Design review: a minibinder against a bacterial ABC transporter periplasmic protein

The target is an ABC transporter periplasmic protein from Bacteria, possibly a single domain of it. Proteins of this family typically capture a substrate outside the inner membrane and deliver it to their transporter.

Target sequence: MSDRLKAIPAEKRVRAYMANPELTTYGSGKYTGLMMAHAGAVNVAASTIQGFKTVAMEQVIAWNPQVIFVQDRYPSVVNEIMTSPQWQVIDAVKYHRVYLMPDYAKAWGYPMPEAMGIGELWMAKKLYPQKFTDVDMRKVADDWYQRFYRTHYQGID

The binder is a helical minibinder of 85 residues.

Starting design: HPHLSREEAKEYVAERMRRVLEYGGGSPDSEEVREKLLRLFREAMDGSDEEKVIRKAMKILREYDYDPEDGVNVLEYGLKLYRAQ

Backbone model:
């Protein structure tokens, strides 16, 4: 994975925003930001925000992210982003690059650091789909869930 | 990863939560916070709506100036291991 991402010039890296309810987001210094960086994203909040903080909608508009990620527990945030008029000016919304993260794509660093890799792969494929056409995330996730949780993966990809 | 019994899941979450709270930079010594989060974890193991439990946990963590994501991830992963198999 890292070899494919190393070739991407800094100015061509996808700018991403991690959305949560009530306009909270992650900046520098957290596993969420680390996961985004490892997946080859530029976290739009990283230079301004440290940790987990509330931002103004005007700030999100000014950042104008190309991709928005929403954690699996907040599908209503996806609906709000895609339907609310104030979000329509943002490139991620205009081009339908707002993604609900599957359960395995969370920043599991504290409870299960080895689980970070599958989520980073999923995120990298969402950011750079043409660089990961050989990756079948449903198969990867199913193999992971069977191996580590003794069940089949039944979520989204 | 093996399925965790109820008691093993409680111990897993208690240990991981202690580390998160020590590392997370909020109120440095809140046994009350740890107790509140472990109560919520037990409620979720006993069948309470997981989404509501998670929202309550995030509110507590924010109230005490902890990063809520790390603590919530510990609760969710503990439930995943408890419910495995």
């Amino acid at each position: 994975m890292s070899d494919r991402l190393k070739a991407i010039p800094a100015e061509k890296r996808v700018r991403a925003y991690m959305a949560n309810p009530e306009l909270t987001t992650y900046g520098s210094g957290k596993y969420t930001g680390l996961m985004m960086a490892h997946a080859g994203a530029v976290n739009v909040a990283a230079s301004t925000i440290q940790g987990f903080k509330t931002v103004a909608m005007e700030q999100v508009i000014a950042w104008n992210p190309q991709v928005i990620f929403v954690q699996d527990r907040y599908p209503s945030v996806v609906n709000e982003i895609m339907t609310s008029p104030q979000w329509q000016v943002i490139d991620a919304v205009k081009y339908h690059r707002v993604y609900l993260m599957p359960d395995y794509a969370k920043a599991w660093g504290y409870p299960m650091p080895e689980a970070m890799g599958i989520g980073e792969l999923w995120m990298a494929k969402k950011l750079y789909p043409q660089k990961f056409t050989d990756v079948d995330m449903r198969k990867v996730a199913d193999d992971w869930y069977q191996r580590f949780y003794r069940t089949h993966y039944q979520g989204i990809d | 990863h093996p399925h965790l019994s109820r008691e093993e899941a409680k111990e897993y979450v208690a240990e991981r939560m202690r580390r998160v709270l020590e590392y997370g930079g909020g109120s440095p010594d809140s046994e009350e916070v740890r107790e509140k989060l472990l109560r919520l974890f037990r409620e979720a193991m006993d069948g309470s709506d997981e989404e509501k439990v998670i929202r309550k946990a995030m509110k507590i963590l924010r109230e005490y100036d902890y990063d809520p994501e790390d603590g919530v991830n510990v609760l969710e992963y503990g439930l995943k291991l408890y419910r495995a198999q």

These structures were predicted by computer and the outcomes computed from their binding interfaces; nothing here was measured.

The starting design was modelled with helices 1 and 4 carrying most of the contact. In helix 1, binder Y12 hydrogen-bonded to the backbone of target P111, R16 lay against P111, and V20 met target Y110, as did Y23 in the loop that follows. At the other end, binder D67 formed a salt bridge with target K30 and touched F52. Along helix 4, E69 and E76 faced target R73, E76 also paired with K106, and K80 paired with D103. Between them, N73 bonded to the backbone of A107, while Y77 sat among W108, P111, M112 and Y149. The site thus mixes aromatic surface with charged spots, mostly basic. This design was the first reference.

The first candidate carried one substitution, D67->K. It ranked far worse, and the reference was kept. D67 sits in the loop before helix 4, where its acidic side chain paired with target K30 and lay against F52. Lysine puts a positive charge where that partner is already positive, so repulsion probably contributed. The model gave no reliable placement for the new side chain.

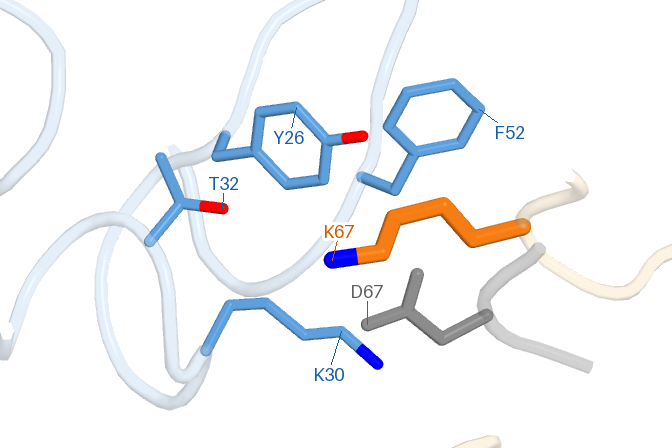
Close-up of D67->K, with the old side chain gray, the new one orange and target residues Y26, K30, T32 and F52 blue. Only one of the repeated predictions is pictured each time, with dashes for its possible hydrogen bonds; a bond that most other predictions lack is treated as absent in the text.

The next candidate combined Y12->Q/V20->A/M58->S. It came out behind the reference, which stayed in place. Y12 had bonded to the backbone of target P111, V20 had rested on Y110, and M58, in helix 3, had made only slight contact with R73 and Y74. All three replacements offer less hydrophobic surface, which may have weakened the fit to this partly aromatic site. The three were not separated, and their new contacts could not be placed with confidence.

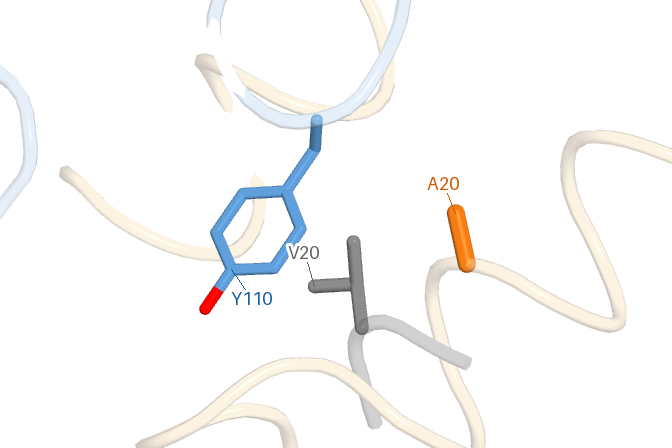
Close-up of V20->A laid onto the earlier design's pose, with target residue Y110.

M58->K/E69->L/N73->I followed, and this candidate ranked far worse, so the reference did not change. On helix 4, E69 had paired with target R73 and touched Y26, while N73 had bonded to the backbone of A107 and met W108 and P111. Leucine and isoleucine cannot replace those polar side-chain interactions, a plausible reason for the loss. M58->K also brought a positive charge toward R73, and no single substitution can be blamed.

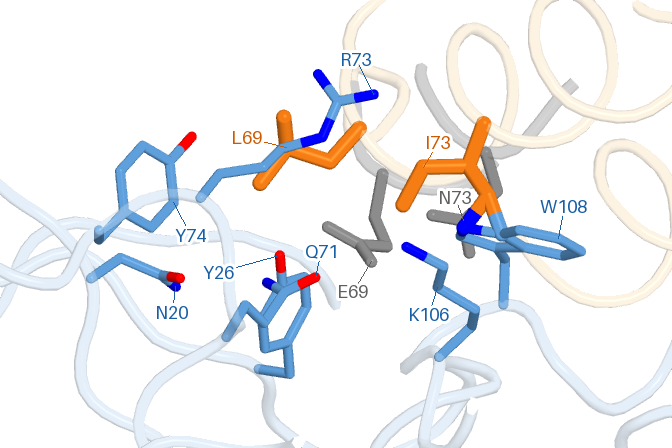
Close-up of E69->L and N73->I, with target residues N20, Y26, Q71, R73, Y74, K106 and W108.

In the following candidate, H1->I/E76->A/Q85->F, predicted binding was greatly diminished, and the reference was retained. E76 had been the busiest of the three, with salt bridges to target R73 and K106 and contact with W108. Alanine has no charge to offer those two basic residues, which probably hurt. H1 had no lasting target contact and Q85 only grazed Y149 and R150, but their substitutions came along too, so the share of each is unknown.

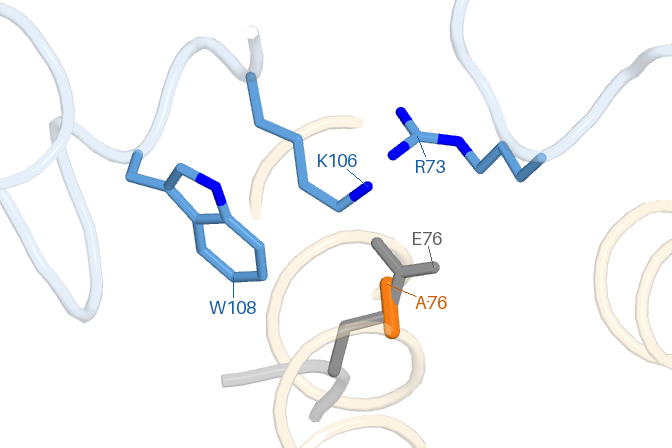
Close-up of E76->A, with target residues R73, K106 and W108.

E76->R/Y77->E/K80->R went into the next candidate. It ranked far worse, leaving the reference as it was. E76->R set a positive charge toward target R73 and K106, while Y77->E put a charged group where an aromatic ring had met W108, P111, M112 and Y149. Those mismatches are the likeliest cause. K80->R kept the charge that had paired with D103, yet its own effect cannot be read from this combination.

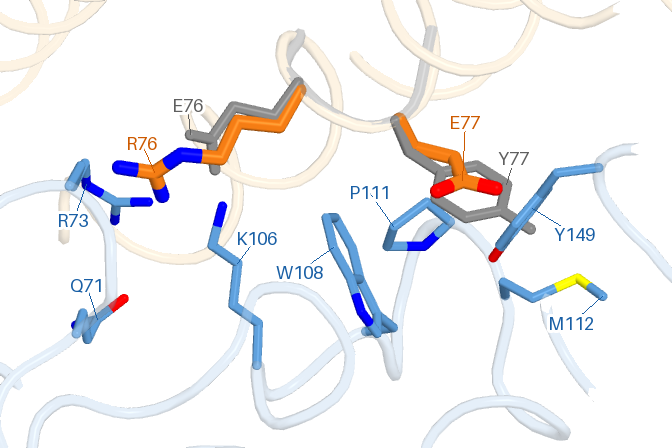
Close-up of Y77->E and E76->R laid onto the earlier design's pose, with target residues Q71, R73, K106, W108, P111, M112 and Y149.

With V20->F/D70->R/E76->K, the candidate again fell far behind in the prediction, and the reference stood. Binder V20 and D70 had both met target Y110, and E76 had held its salt bridges to R73 and K106. The charge reversal at E76 would turn attraction into repulsion, a reasonable partial explanation. The new side chains had no dependable modelled position, so the effects of the larger ring at 20 and the arginine at 70 remain open.

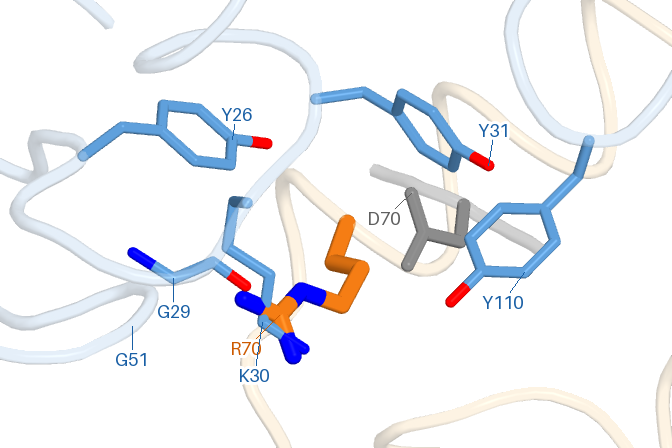
Close-up of D70->R laid onto the earlier design's pose, with target residues Y26, G29, K30, Y31, G51 and Y110.

Y23->M was tested alone. It ranked level with the reference, which was not replaced. Y23, in the loop after helix 1, had lain against target Y110; M23 kept no lasting contact. The whole pose moved: binder E51 gained contact with Y74 and a bond to the backbone of S76, while E69 lost its salt bridge with R73 and Y12 its bond to the backbone of P111. Gains and losses elsewhere may have offset one another.

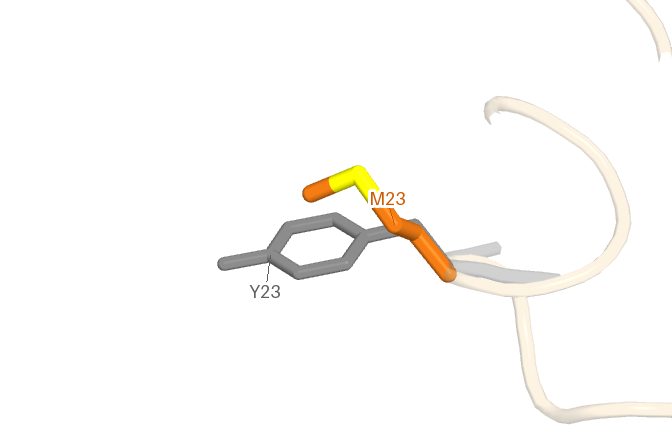
Close-up of Y23->M with the old binder laid onto the new pose, where no target residue is close enough to be drawn.

The candidate after that joined E69->F/N73->K/K80->V. It ranked far worse and was set aside in favor of the reference. The binder gave up an acid facing target R73, an asparagine bonded to the backbone of A107, and a lysine paired with D103. Losing opposite charges at both 69 and 80 would be expected to cost binding, though the combination does not show which loss mattered most.

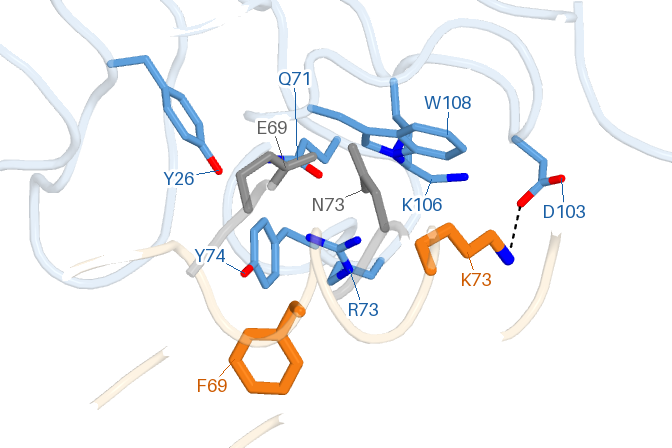
Close-up of N73->K and E69->F, with target residues Y26, Q71, R73, Y74, D103, K106 and W108.

E69->Y/E76->K/K80->W also ranked far worse than the reference, which remained the basis for further work. All three positions had held salt bridges: E69 with target R73, E76 with R73 and K106, and K80 with D103. None of the replacements preserves its original charge, and E76->K reverses it. That broad loss of charge matching is the simplest inference; whether either aromatic ring could work alone was not tested.

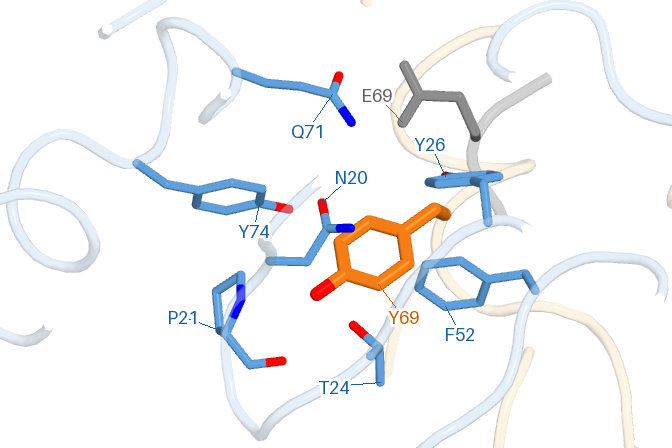
Close-up of E69->Y laid onto the earlier design's pose, with target residues N20, P21, T24, Y26, F52, Q71 and Y74.

Next came V20->L/N73->S/A84->D, which ranked worse than the reference and was not carried forward. V20 had met target Y110, N73 had bonded to the backbone of A107 and touched W108 and P111, and A84 had made slight contact with Y149. Serine is polar but shorter than asparagine, so it may have failed to keep all of N73's contacts. The changes at 20 and 84 leave that uncertain.

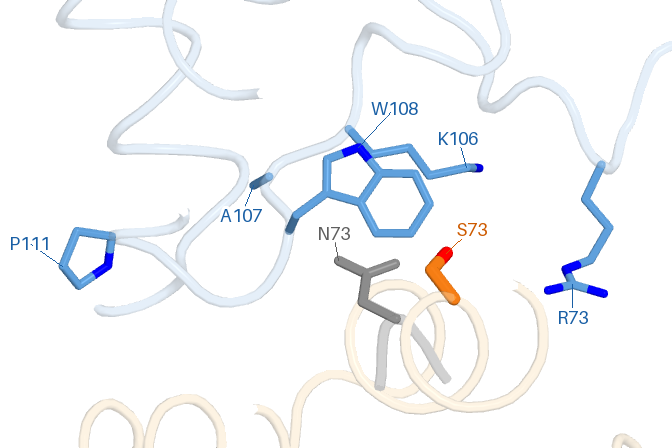
Close-up of N73->S, with target residues R73, K106, A107, W108 and P111.

The candidate with Y23->F/E69->S/D70->E ranked better and became the new reference. F23 moved from target Y110 to G29 and Y31. S69 gave up the salt bridge with R73 but hydrogen-bonded to Y74, and E70 exchanged contact with Y110 for a salt bridge with K30. The longer acid at 70 probably helped by reaching that basic partner. Y12, N73 and Y77 all lost contacts with P111, so the gain was not uniform, and its source among the three is unresolved.

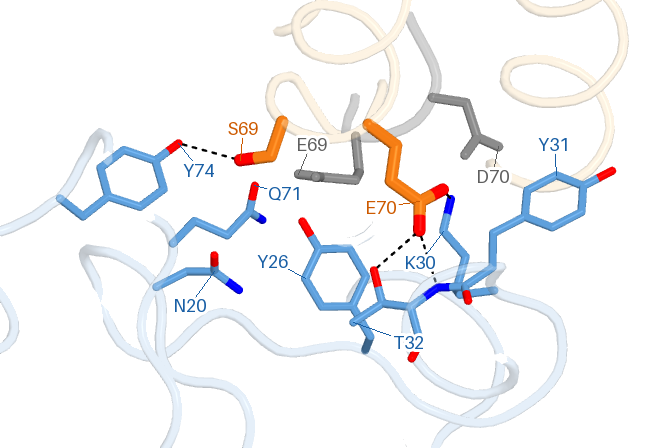
Close-up of E69->S and D70->E, with target residues N20, Y26, K30, Y31, T32, Q71 and Y74.

On that new reference, Y77->L was tried alone. It ranked far better and was carried forward as the reference. The tyrosine, midway along helix 4, had lain against target W108 and M112; leucine kept W108 and met Y149 instead. Binder S69 also gained a hydrogen bond to R73. A compact hydrophobic side chain may simply suit this greasy patch better than a tyrosine with its polar hydroxyl, but the modest change in contacts does not fully explain so large a gain.

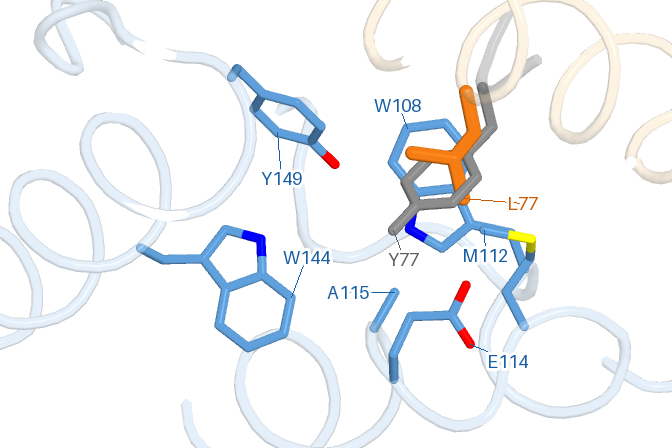
Close-up of Y77->L, with target residues W108, M112, E114, A115, W144 and Y149.

H3->F/V20->A/Q85->E then ranked far worse, and the reference held. F3 still lay against target R150 but lost histidine's hydrogen bond to it. A20 gave up V20's contact with Y31, touching Y110 and bonding to it through its own backbone. E85 lost the backbone bond that Q85 had made to R150. Less side-chain bulk at 20 may have loosened the packing, as binder F23 also lost G29 and E70 lost Y26. These shifts only partly account for the size of the drop.

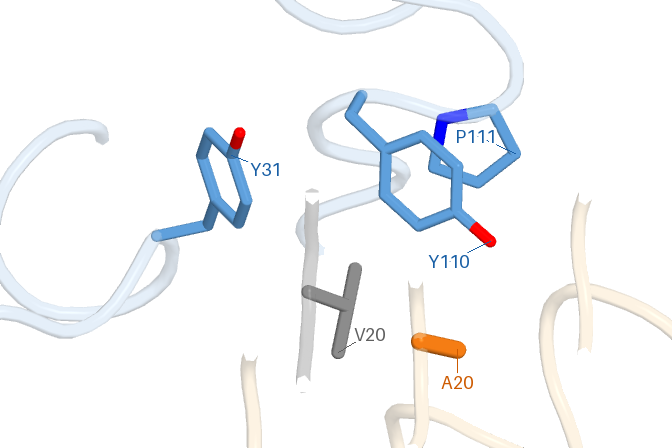
Close-up of V20->A, with target residues Y31, Y110 and P111.

A single substitution, F23->W, was next. Predicted binding was greatly diminished, and the reference was unchanged. F23 had nestled against target G29, K30, Y31 and L34, whereas W23 kept no lasting contact and the pose shifted. Tryptophan is larger, and was probably too bulky to keep phenylalanine's place. The move also cost V20 its contact with Y31, M58 its contact with R73, and Y12 its hydrogen bond to E114.

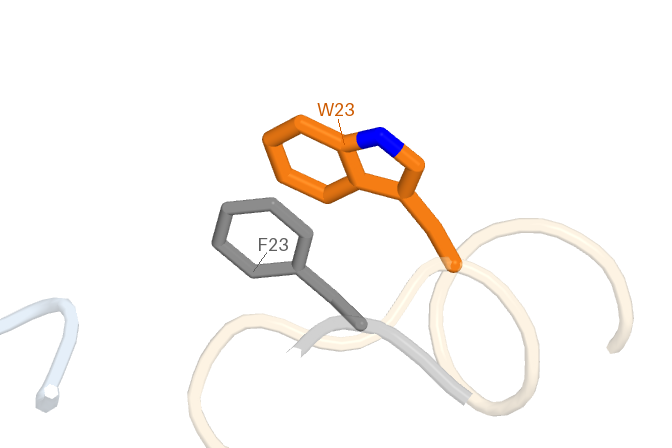
Close-up of F23->W with the old binder laid onto the new pose, where no target residue is close enough to be drawn.

The candidate carrying Y12->F/R16->N/S69->N came out ahead and became the reference. F12 left target E114 for P111. N16 lost R16's bond to the backbone of P111 and its contact with M112, but rested on P111. N69 hydrogen-bonded to N20, Y26, R73 and Y74, where S69 had bonded to Q71, R73 and Y74. The larger polar side chain at 69 may have reached more partners, though the three substitutions were never separated.

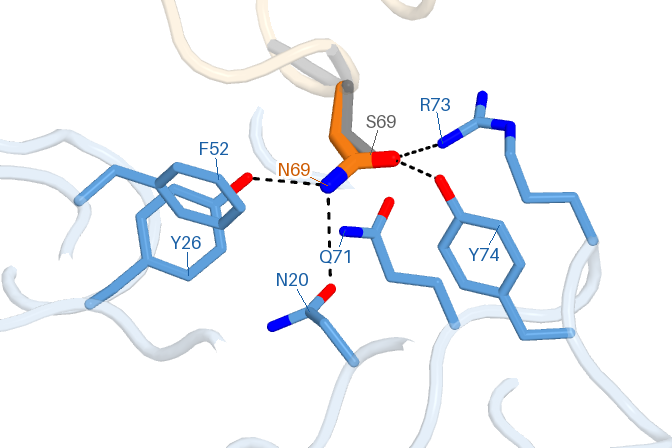
Close-up of S69->N, with target residues N20, Y26, F52, Q71, R73 and Y74.

M58->L/N69->T/E76->Y was built on that reference and ranked far worse, so it was not adopted. L58 left target R73 and Y74 for F52. T69 kept only contact with Y26, losing all of N69's hydrogen bonds, and Y76 lost both salt bridges, to R73 and K106, while still touching R73 and W108. Loss of polar and charged pairing is the likely theme, but the pose also shifted, and the shares of the three cannot be divided.

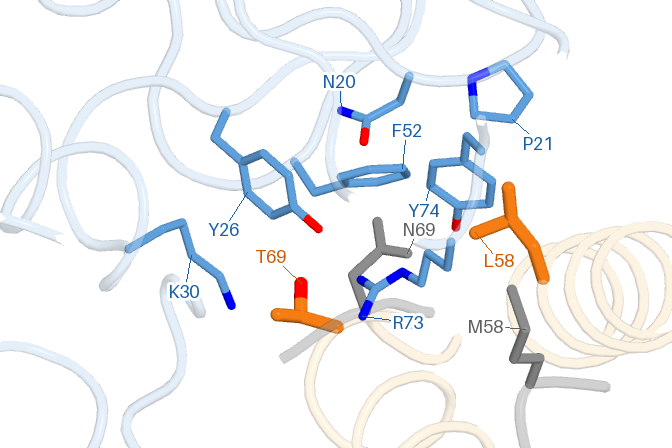
Close-up of N69->T and M58->L, with target residues N20, P21, Y26, K30, F52, R73 and Y74.

P2->H/N69->E/L77->A also ranked far worse, and the reference was retained. H2 kept its contact with target F148. E69 gained a salt bridge with R73 but lost the hydrogen bonds to N20 and Y26. A77 still touched W108 but no longer reached P111 or Y149, and in helix 1 F12 and N16 lost P111 as well. Alanine's small size probably left the patch underfilled, though the change at 69 may have contributed.

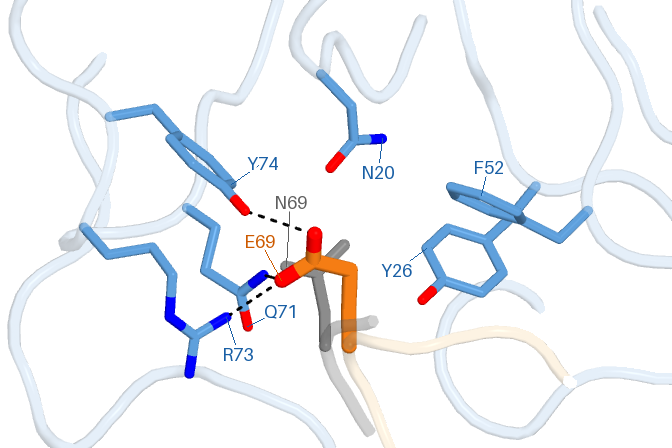
Close-up of N69->E, with target residues N20, Y26, F52, Q71, R73 and Y74.

The overall best is therefore the reference that carries Y12->F/R16->N/Y23->F/E69->N/D70->E/Y77->L relative to the start. It ranked far better than the starting design, and its interface was predicted with confidence.

Final design: HPHLSREEAKEFVAENMRRVLEFGGGSPDSEEVREKLLRLFREAMDGSDEEKVIRKAMKILREYDYDPNEGVNVLELGLKLYRAQ

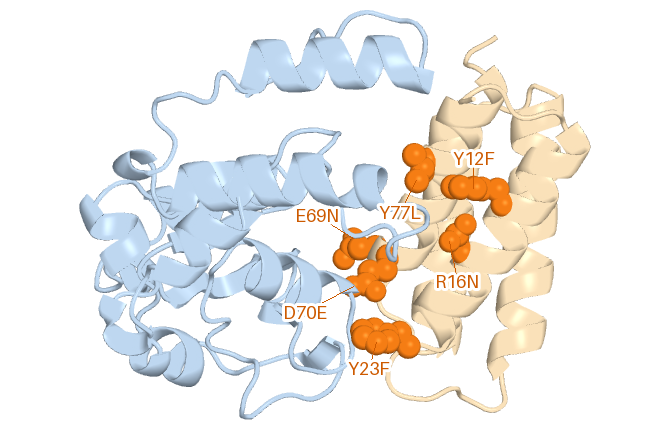
The whole final complex, with the target pale blue, the binder pale orange and the side chains that differ from the start shown as orange spheres.

What this target appears to want is a binder that matches its charges and fills its greasy patches with side chains of the right size. The predictions favor an acid at binder position 67, facing target K30, since lysine there was far worse on its own. They also favor an acid at 70: glutamate reaches K30 in the best design, and arginine appeared only in a failed combination. Glutamate at 76 faces R73 and K106, and every candidate that replaced it, with alanine, arginine, lysine or tyrosine, ranked far worse, always alongside other changes. Lysine at 80 pairs with D103 and is best kept, although even arginine was tried only in poor company.

Position 69 seems to suit a polar, uncharged side chain. Serine and then asparagine arrived in improved combinations, while leucine, phenylalanine, tyrosine, threonine and glutamate all came in losing ones; polarity alone is thus no guarantee. Asparagine at 73, which bonds to the backbone of A107, is also worth keeping, with the same doubt about combined changes.

For the hydrophobic contacts, leucine at 77 has the clearest support, having brought a large predicted gain alone; avoid glutamate there, and probably alanine. At 23, phenylalanine fits beside G29, K30 and Y31, while tryptophan alone was far worse. Methionine there merely matched tyrosine in the starting design. Valine at 20 and methionine at 58 are sensible to retain, since no combination replacing either one ranked better. Phenylalanine at 12 and asparagine at 16 both rest on P111 in the best design, but their separate value is unproven, as are the effects of changes near the chain ends.